Engineer: A tyrosine sits on a strand in the middle of this site, with charged residues to either side. The target is aspartate-semialdehyde dehydrogenase from Alphaproteobacteria, and the binder is a 93-residue minibinder.

Target sequence: MISHRILSGLACALLLISCQQATGDDPGGQGAANSEDGSADPASQLRLRPDGLEVTGAEGIYLAFDSPRETVERELARVLGPIADRSRNAECGAGTVDSTRFPGGLTVNFQAGRLKGWVLKDPGGSTNEIATDKGIGLGSDEGALDKAYSVEAMESTLGDEFVTDQGISGFLTGQEGSRKVEALYSGTTCFVR

Starting design: MSARYDLADAEPITLEELEALLERRRFKDPADREAFKRQLARLKEHMAGLDDGAQLYRQVRFPDGEPPALMIRRADGRLEIYLGVAFDESFLQ

Predicted structure:
């Protein structure tokens, strides 16, 4: 008795009209027909923004700077996995900062219980997919970064530091001509400068 | 599976109406007022970049323990949720 639902099969075939569609290639995660909007990287679980973070999905959930810590931690744990670490730095240049680290290399920074910044680096073994709205993440080639944004190099004692025209900053690593994005950040950070 | 956010639990509001309500909102901590002002400014800038058919809503019914949300319905029907920039009348008490 295969069941009622099986009727299902039905249409399957028909449904397969669908599609089944652009699917042969699905894996890329980008649907063809609707990808005309350039699909802000549908494979990304979390989109990095200059003024916050966006959890992607059927509804986009926006965690803007100044969002309450409890809300931010809950939403990020739901999509990235359990909190990996929490710390407090009372001597950060911006004052006391509470930080929460997630699998995939994301650290979020709070002051007085409100989101003030984020840093993406050191992804470890996680398979979390975290990128900007133009698809830039850890390991992106400098050429891809330059194609996505207008990028300005910064004088820095910390390495090859840059800022984009949208306000996301980061570091490149590697040899000239083959550098890759090593870290991205926005807002308040506690880099030891 | 029911949606976590649904327009049936919300009503439309304009940015001007939201600003007026926020101006009258009492905050126990003055820093919270400043944080909401910054978030409202971010929301206004975001809305200015959206399609002309985008419509702002405020949640008027929410699950126990969940913060109220603002919702933006895009012209194509997609729903964007802003947590942390929220209004409900309980905050005016």
């Amino acid at each position: 008795m295969i069941s009622h639902r099986i009727l299902s099969g039905l249409a399957c075939a028909l449904l397969l009209i669908s599609c089944q569609q652009a699917t042969g290639d699905d894996p890329g995660g980008q649907g063809a027909a609707n990808s005309e909007d350039g699909s802000a990287d549908p494979a990304s679980q979390l989109r990095l923004r200059p003024d916050g973070l966006e959890v992607t999905g059927a509804e986009g959930i926006y965690l803007a700077f100044d969002s309450p810590r409890e809300t931010v931690e809950r939403e990020l744990a739901r999509v990235l996995g359990p909190i990996a670490d929490r710390s407090r730095n009372a001597e950060c240049g911006a004052g006391t900062v509470d930080s929460t680290r997630f699998p995939g290399g994301l650290t979020v920074n709070f002051q007085a219980g409100r989101l003030k910044g984020w840093v993406l680096k050191d992804p470890g073994g996680s398979t979390n997919e975290i990128a900007t709205d133009k698809g830039i993440g850890l390991g992106s080639d400098e050429g891809a970064l330059d194609k996505a944004y207008s990028v300005e190099a910064m004088e820095s004692t910390l390495g090859d530091e840059f800022v984009t025209d949208q306000g996301i900053s980061g570091f490149l690593t590697g040899q000239e001509g083959s550098r890759k994005v090593e870290a991205l950040y926005s807002g308040t950070t506690c880099f030891v400068r | 599976m029911s949606a976590r956010y649904d327009l049936a639990d919300a009503e439309p509001i304009t940015l001007e109406e939201l600003e007026a309500l926020l101006e009258r909102r009492r905050f126990k901590d003055p820093a919270d007022r400043e944080a909401f002002k910054r978030q409202l400014a971010r929301l206004k800038e975001h809305m200015a970049g959206l399609d002309d058919g985008a419509q702002l809503y405020r949640q008027v019914r929410f699950p126990d323990g969940e913060p109220p949300a603002l919702m933006i319905r895009r012209a194509d029907g997609r729903l964007e949720i802003y947590l942390g920039v929220a209004f409900d009348e309980s905050f005016l008490q």

How do the two meet?

Analyst: All structures here are computed, and each change in binding reflects a model's assessment of the predicted interface, not a measurement. That tyrosine is the target's Tyr62. The binder's fourth strand runs alongside it, with Leu79, Ile81 and Leu83 making backbone hydrogen bonds to the target's strand at Gly60 and Tyr62. The binder's second helix lies against the target loop carrying Phe65 and Asp66, and salt bridges surround these contacts.

Engineer: Take R42E, in the second helix. Arg42 rests against the target's Asp51 and Phe65, hydrogen-bonds to the Phe65 backbone and forms a salt bridge with Asp66. What happens?

Analyst: Predicted affinity falls sharply. Glu42 touches only Asp51, a like charge. The mutation probably replaces attraction to an acidic patch with repulsion, so the starting sequence remains the working design.

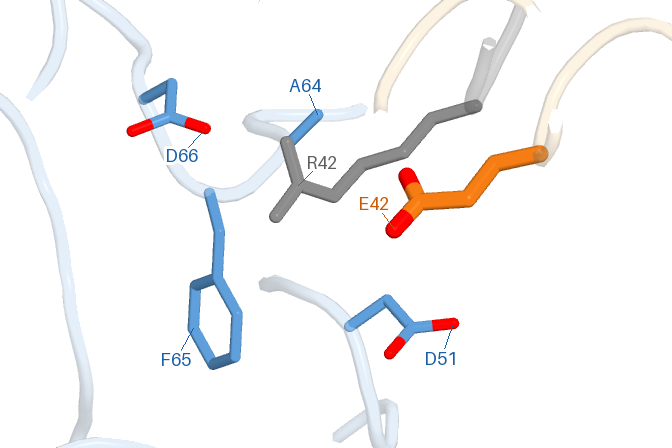
R42E, with the old side chain in gray, the new one in orange, and target residues Asp51, Ala64, Phe65 and Asp66 in blue. Each close-up shows one of several predicted models, with close polar atoms joined by dashes; the text goes by what most predictions agree on, which may be fewer bonds.

Engineer: What about Y82E? Tyr82, on the fourth strand, lies against the target's Tyr62.

Analyst: This variant is predicted to bind much more weakly. Glu82 still reaches Tyr62, but the binder's Arg42 loses its salt bridge to the target's Asp66. A charged side chain is likely a poor substitute for a ring against an aromatic surface.

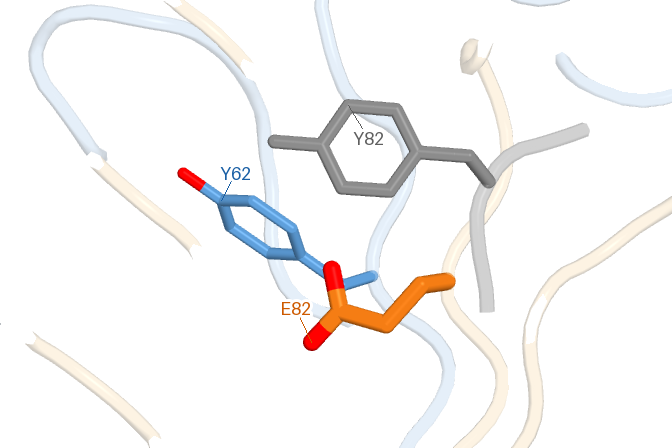
Y82E beside target Tyr62.

Engineer: D76N changes a binder loop residue that has no steady contact with the target.

Analyst: Predicted binding is improved, and D76N enters the working design. Asn76 makes no steady contact either. Elsewhere, the binder's Ile81 now touches target Glu59, and its Arg4 is no longer close to target Arg74. Removing a negative charge may help near an acidic site, but the contacts offer no direct explanation.

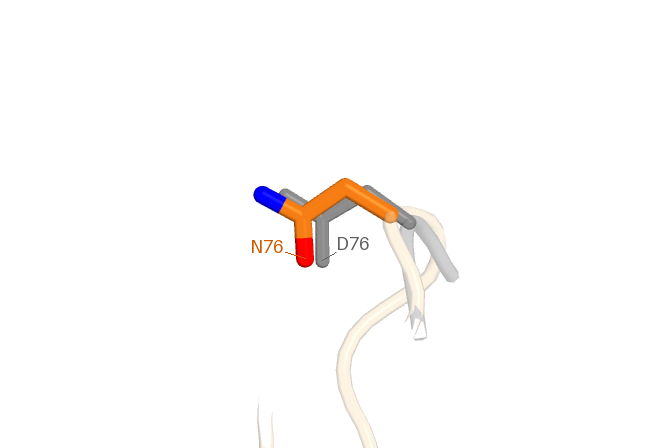
D76N, with no target residue close enough to be drawn.

Engineer: And R4E? Arg4, in the binder's N-terminal loop, forms a salt bridge with the target's Glu75 but also sits near the target's positive Arg78.

Analyst: Predicted binding is reduced. Glu4 pairs with target Arg78 instead, while the binder's Ile81 loses touch with Glu59 and its Leu83 with Glu75. The new salt bridge apparently does not repay those losses, and Arg4 stays.

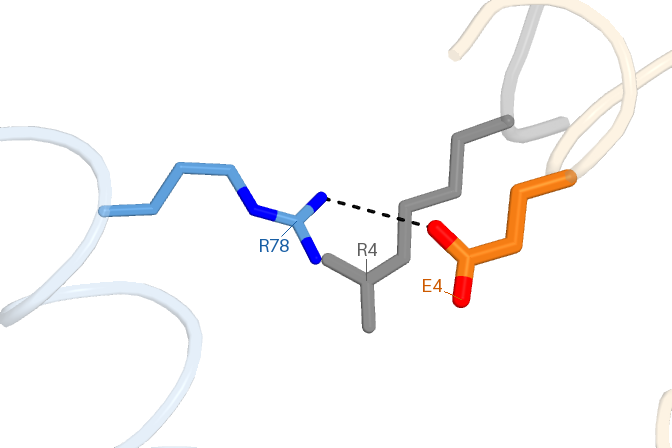
R4E near target Arg78, with the old binder laid onto the new pose.

Engineer: A35R puts a long cation on the second helix, where Ala35 nestles against the target's Asp66 and Arg114.

Analyst: Predicted binding is essentially unchanged, so the mutation is not kept. Arg35 lies against Arg114, a like charge. The binder's Asp32 loses its bridge to Arg114, and its Leu83 loses target Thr71 and Glu75, although its Pro67 picks up Thr71. The contacts do not make clear why this comes out even.

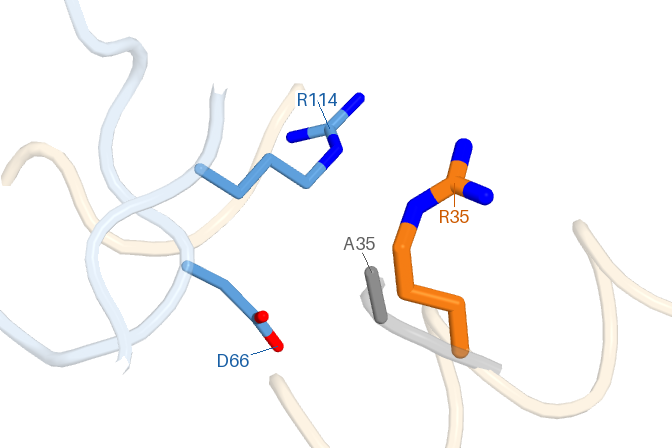
A35R with target Asp66 and Arg114.

Engineer: How does R4P fare? It replaces the same arginine that pairs with target Glu75 near Arg78.

Analyst: Predicted affinity falls a long way. Pro4 has no steady contact, and the binder's Ala35 and Leu83 lose target Asp66 and Glu75, respectively. Proline offers no salt bridge at all and restricts the backbone, which may be why it costs more than glutamate does.

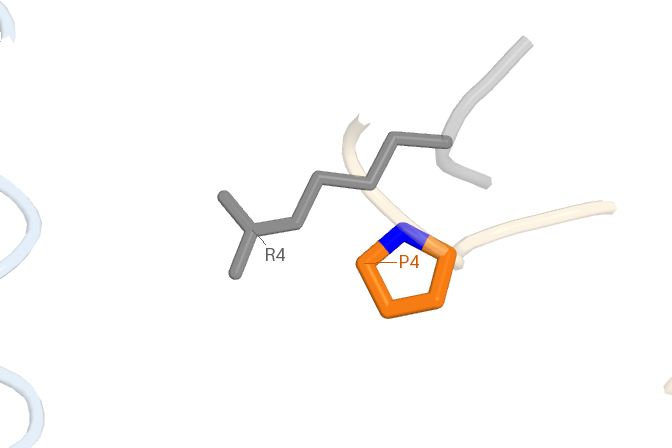
R4P, with the old binder laid onto the new pose and no target residue near enough to draw.

Engineer: Suppose R4P comes with Q39F, L83R and G84L. Besides the Arg4 bridge, that involves Gln39, which touches target Asp66 and bonds to the Phe65 backbone. Leu83 contacts the target's Ile61, Thr71 and Glu75, with backbone bonds to Tyr62 and Ser67. Gly84, in the following loop, grazes target Asp66 through Pro68, and Thr71.

Analyst: Predicted binding is greatly reduced, and the binder cannot be placed reliably enough to read new contacts. R4P is already costly alone, and a charge beside target Ile61 may add to that, but the effects cannot be separated.

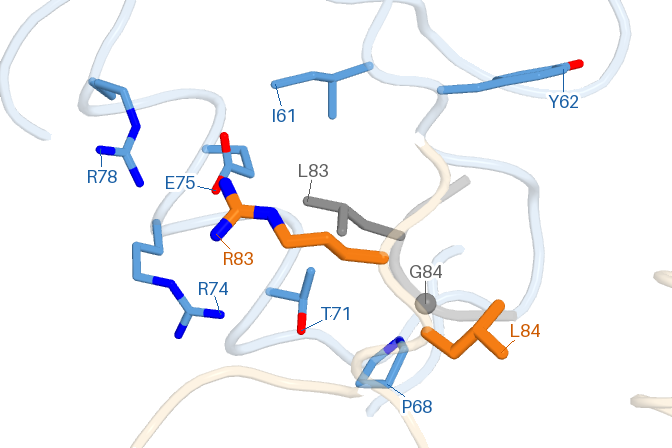
L83R and G84L laid onto the earlier design's pose, with target Ile61, Tyr62, Pro68, Thr71, Arg74, Glu75 and Arg78.

Engineer: Another combination is A3F, Q39F, A69P and L83Y. Gln39 and Leu83 have the contacts just described. Ala3, in the N-terminal loop, and Ala69, in the third strand, have no steady ones.

Analyst: Predicted affinity drops steeply, with no dependable arrangement of the complex. Proline might disrupt the binder's third strand, or the added rings might crowd the interface, but no single mutation can be blamed.

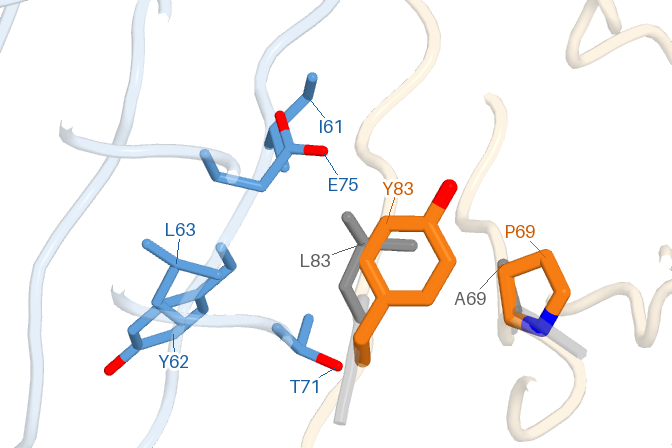
L83Y and A69P laid onto the earlier design's pose, with target Ile61, Tyr62, Leu63, Thr71 and Glu75.

Engineer: What of Y5A, A35V, R38K and E80D? Loop residue Tyr5 brushes target Glu59 and Ile61, and strand residue Glu80 brushes Gly60. On the helix, Ala35 touches target Asp66 and Arg114, while Arg38 bridges to Asp66 near Lys116.

Analyst: The variant is predicted to bind more weakly. The binder shifts, Val35 and Lys38 make no steady contact, and Leu83 loses target Glu75. Ala5 touches target Glu59, and Asp80 approaches the like-charged Glu54. A looser hold on Asp66 is a plausible cause, though nothing isolates it.

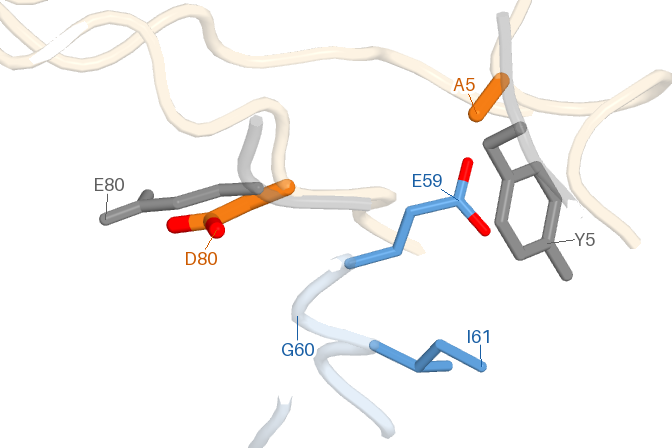
Y5A and E80D with target Glu59, Gly60 and Ile61.

Engineer: L83P puts proline in the fourth strand. Leu83 contacts target Ile61, Thr71 and Glu75, and its backbone bonds to Tyr62 and Ser67.

Analyst: Predicted affinity rises, and L83P joins D76N in the working design. The binder shifts and those backbone bonds are lost, but Pro83 settles against target Ile61, Leu63 and Thr71. The binder's Tyr5 also gains a hydrogen bond to Glu75. The compact ring seems to suit this largely nonpolar patch, and the new fit may outweigh the lost bonds.

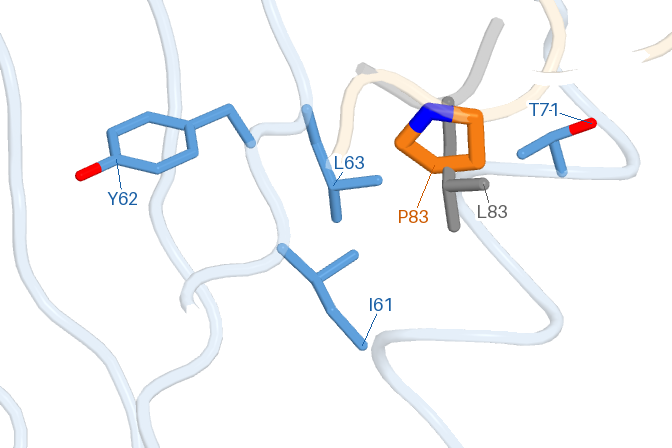
L83P with target Ile61, Tyr62, Leu63 and Thr71, the old binder laid onto the new pose.

Engineer: D32W replaces the second-helix aspartate that forms a salt bridge with target Arg114.

Analyst: Predicted binding is reduced. The pose moves, and Trp32 only skims Arg114. Bulk apparently does not make up for the charge pair.

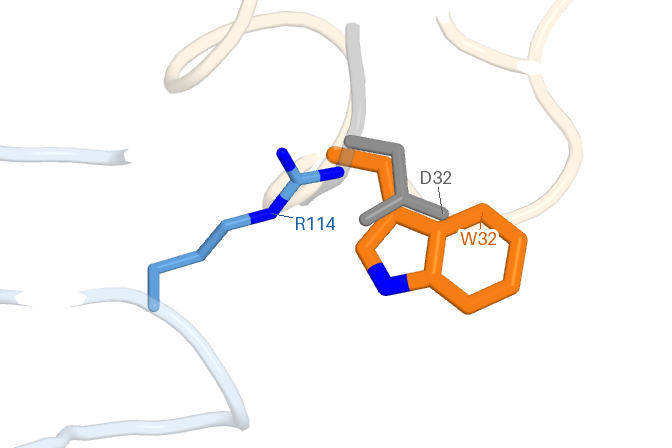
D32W beside target Arg114.

Engineer: And I81N? Ile81 lies against target Glu59, Gly60 and Ile61, and pairs its backbone with Gly60 and Tyr62.

Analyst: There is a large fall in predicted affinity, and the binder's placement becomes uncertain. Asparagine could in principle make the same backbone bonds, so the loss probably comes from removing a hydrophobic, strand-favoring side chain that supports the pairing.

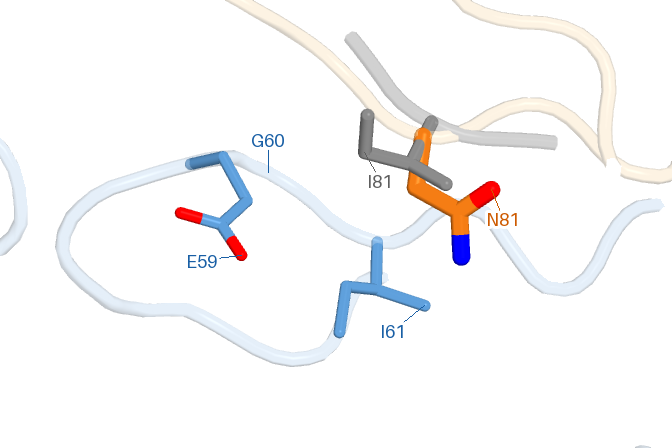
I81N laid onto the earlier design's pose, with target Glu59, Gly60 and Ile61.

Engineer: What does R4E do with Pro83 in place? Arg4 still bridges to target Glu75, and now also leans on target Arg78.

Analyst: Here the variant is predicted to bind far more weakly, a bigger loss than before, and no trustworthy pose emerges. The shifted binder may rely more on its link to Glu75. The cost of a mutation can depend on the rest of the design.

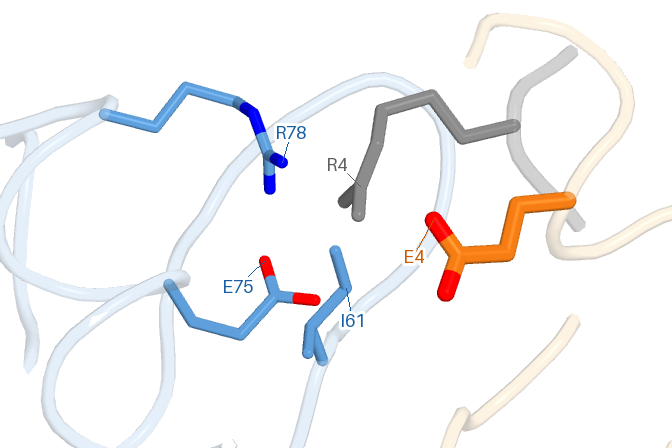
R4E laid onto the earlier design's pose, with target Ile61, Glu75 and Arg78.

Engineer: Consider Y5F, Q39F, N76D and Y82E together. Tyr5 touches target Ile61 and hydrogen-bonds to Glu75, Gln39 touches target Asp66, and Tyr82 meets target Tyr62. Asn76 has no steady partner.

Analyst: Predicted binding is severely reduced, leaving no reliable contacts to inspect. The set removes the Tyr5 hydroxyl, undoes D76N and includes Y82E, which is costly alone in the starting design. Any of the mutations could contribute.

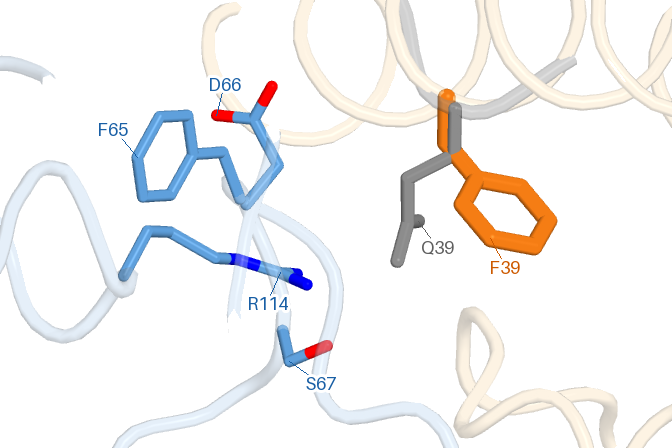
Q39F laid onto the earlier design's pose, with target Phe65, Asp66, Ser67 and Arg114.

Engineer: How about L21I, Q55E, Y82W and E89D? Tyr82 contacts target Tyr62. Leu21 in the first helix, Gln55 in the second strand and Glu89 in a loop have no steady target contacts.

Analyst: This variant is predicted to bind more tightly, and all four mutations enter the working design. Trp82 spans target Tyr62 and Ala64, while the other three still lack steady contacts. The binder shifts, bringing its His46 against Tyr62 and taking its Tyr5 off Ile61. Broader aromatic packing is a reasonable explanation, but the gain belongs to the set.

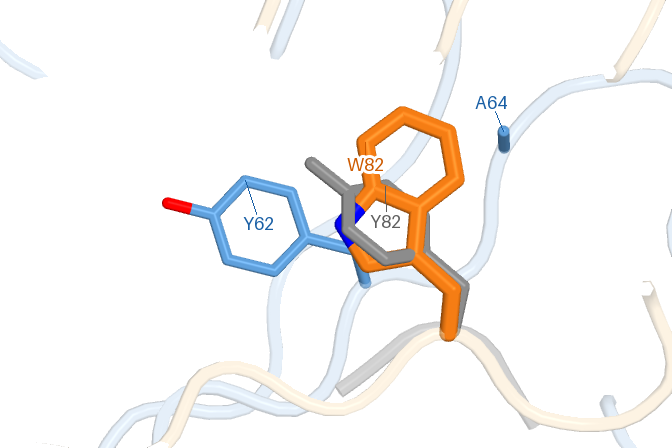
Y82W with target Tyr62 and Ala64.

Engineer: I81K places a charge where Ile81 touches target Ile61 and bonds to the backbone of Gly60 and Tyr62, not far from Glu59.

Analyst: Predicted affinity falls heavily, and the complex has no well-defined pose. Together with the asparagine result, this suggests that position 81 needs a nonpolar side chain, even with an acid nearby.

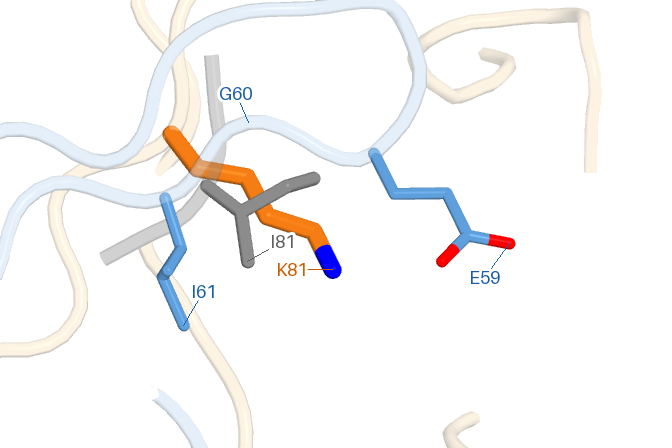
I81K with target Glu59, Gly60 and Ile61.

Engineer: What does Q39F do alone? Gln39, on the second helix, rests against target Asp66.

Analyst: Predicted binding is reduced. Phe39 touches Asp66 and Ser67, the binder's Glu66 presses against target Arg74, and the binder's Arg78 gains a salt bridge to target Glu54. These added contacts do not explain the loss, though a hydrophobic ring may be ill suited to such polar neighbors.

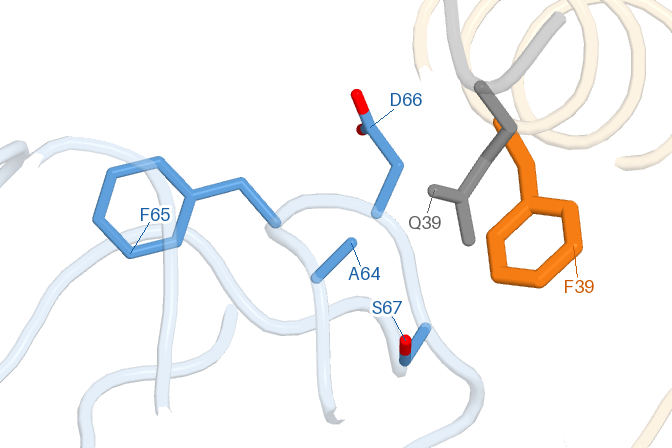
Q39F with target Ala64, Phe65, Asp66 and Ser67.

Engineer: And E80F? In the working design, Glu80 on the fourth strand lies against target Tyr62.

Analyst: The variant is predicted to bind more weakly. Phe80 contacts target Glu54 and Gly60 rather than Tyr62, and the binder's Arg78 loses touch with target Glu59. The ring seems to give up a useful contact for an acidic neighbor that suits it poorly.

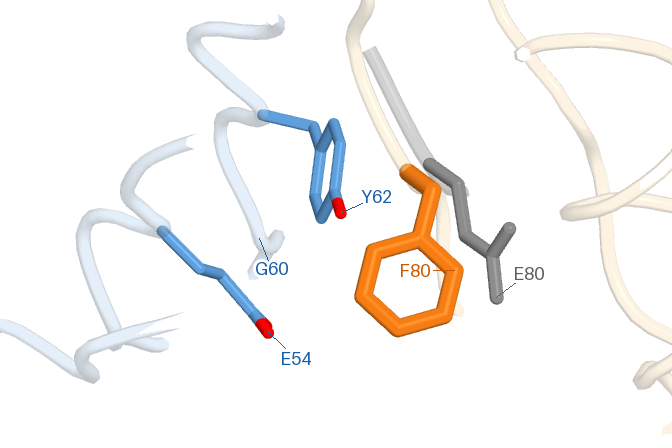
E80F with target Glu54, Gly60 and Tyr62.

Engineer: Which design is best overall?

Analyst: The one carrying L21I, Q55E, D76N, Y82W, L83P and E89D. Its predicted binding is greatly improved over the start, and its interface is modelled with confidence.

Final design: MSARYDLADAEPITLEELEAILERRRFKDPADREAFKRQLARLKEHMAGLDDGAELYRQVRFPDGEPPALMIRRANGRLEIWPGVAFDDSFLQ

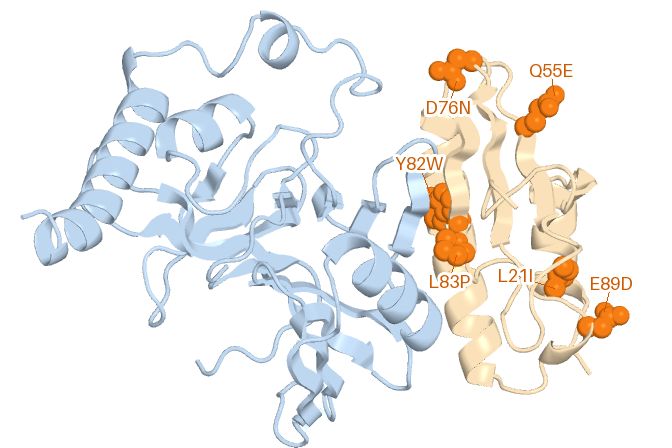
The whole final complex, with the target in pale blue, the binder in pale orange and the side chains that differ from the start as orange spheres.

Engineer: So what does this target want from a binder?

Analyst: The predictions favor a strand that pairs with the target's Gly60 and Tyr62 through binder positions 79 and 81. Along it, they favor hydrophobic isoleucine at 81, an aromatic ring at 82 against Tyr62, and compact proline at 83 against the target's Ile61, Leu63 and Thr71. Around that core, they favor matched charges: binder Arg42, and probably Arg38, for target Asp66, binder Asp32 for target Arg114, and binder Arg4 for target Glu75. Neutral asparagine is preferred to aspartate at binder position 76, for unclear reasons.

On the binder, the predictions argue against acids at 4, 42 or 82, proline at 4, and polar or charged side chains at 81. They also disfavor large rings in place of the polar residues at 32, 39 and 80, even where a ring makes new contacts.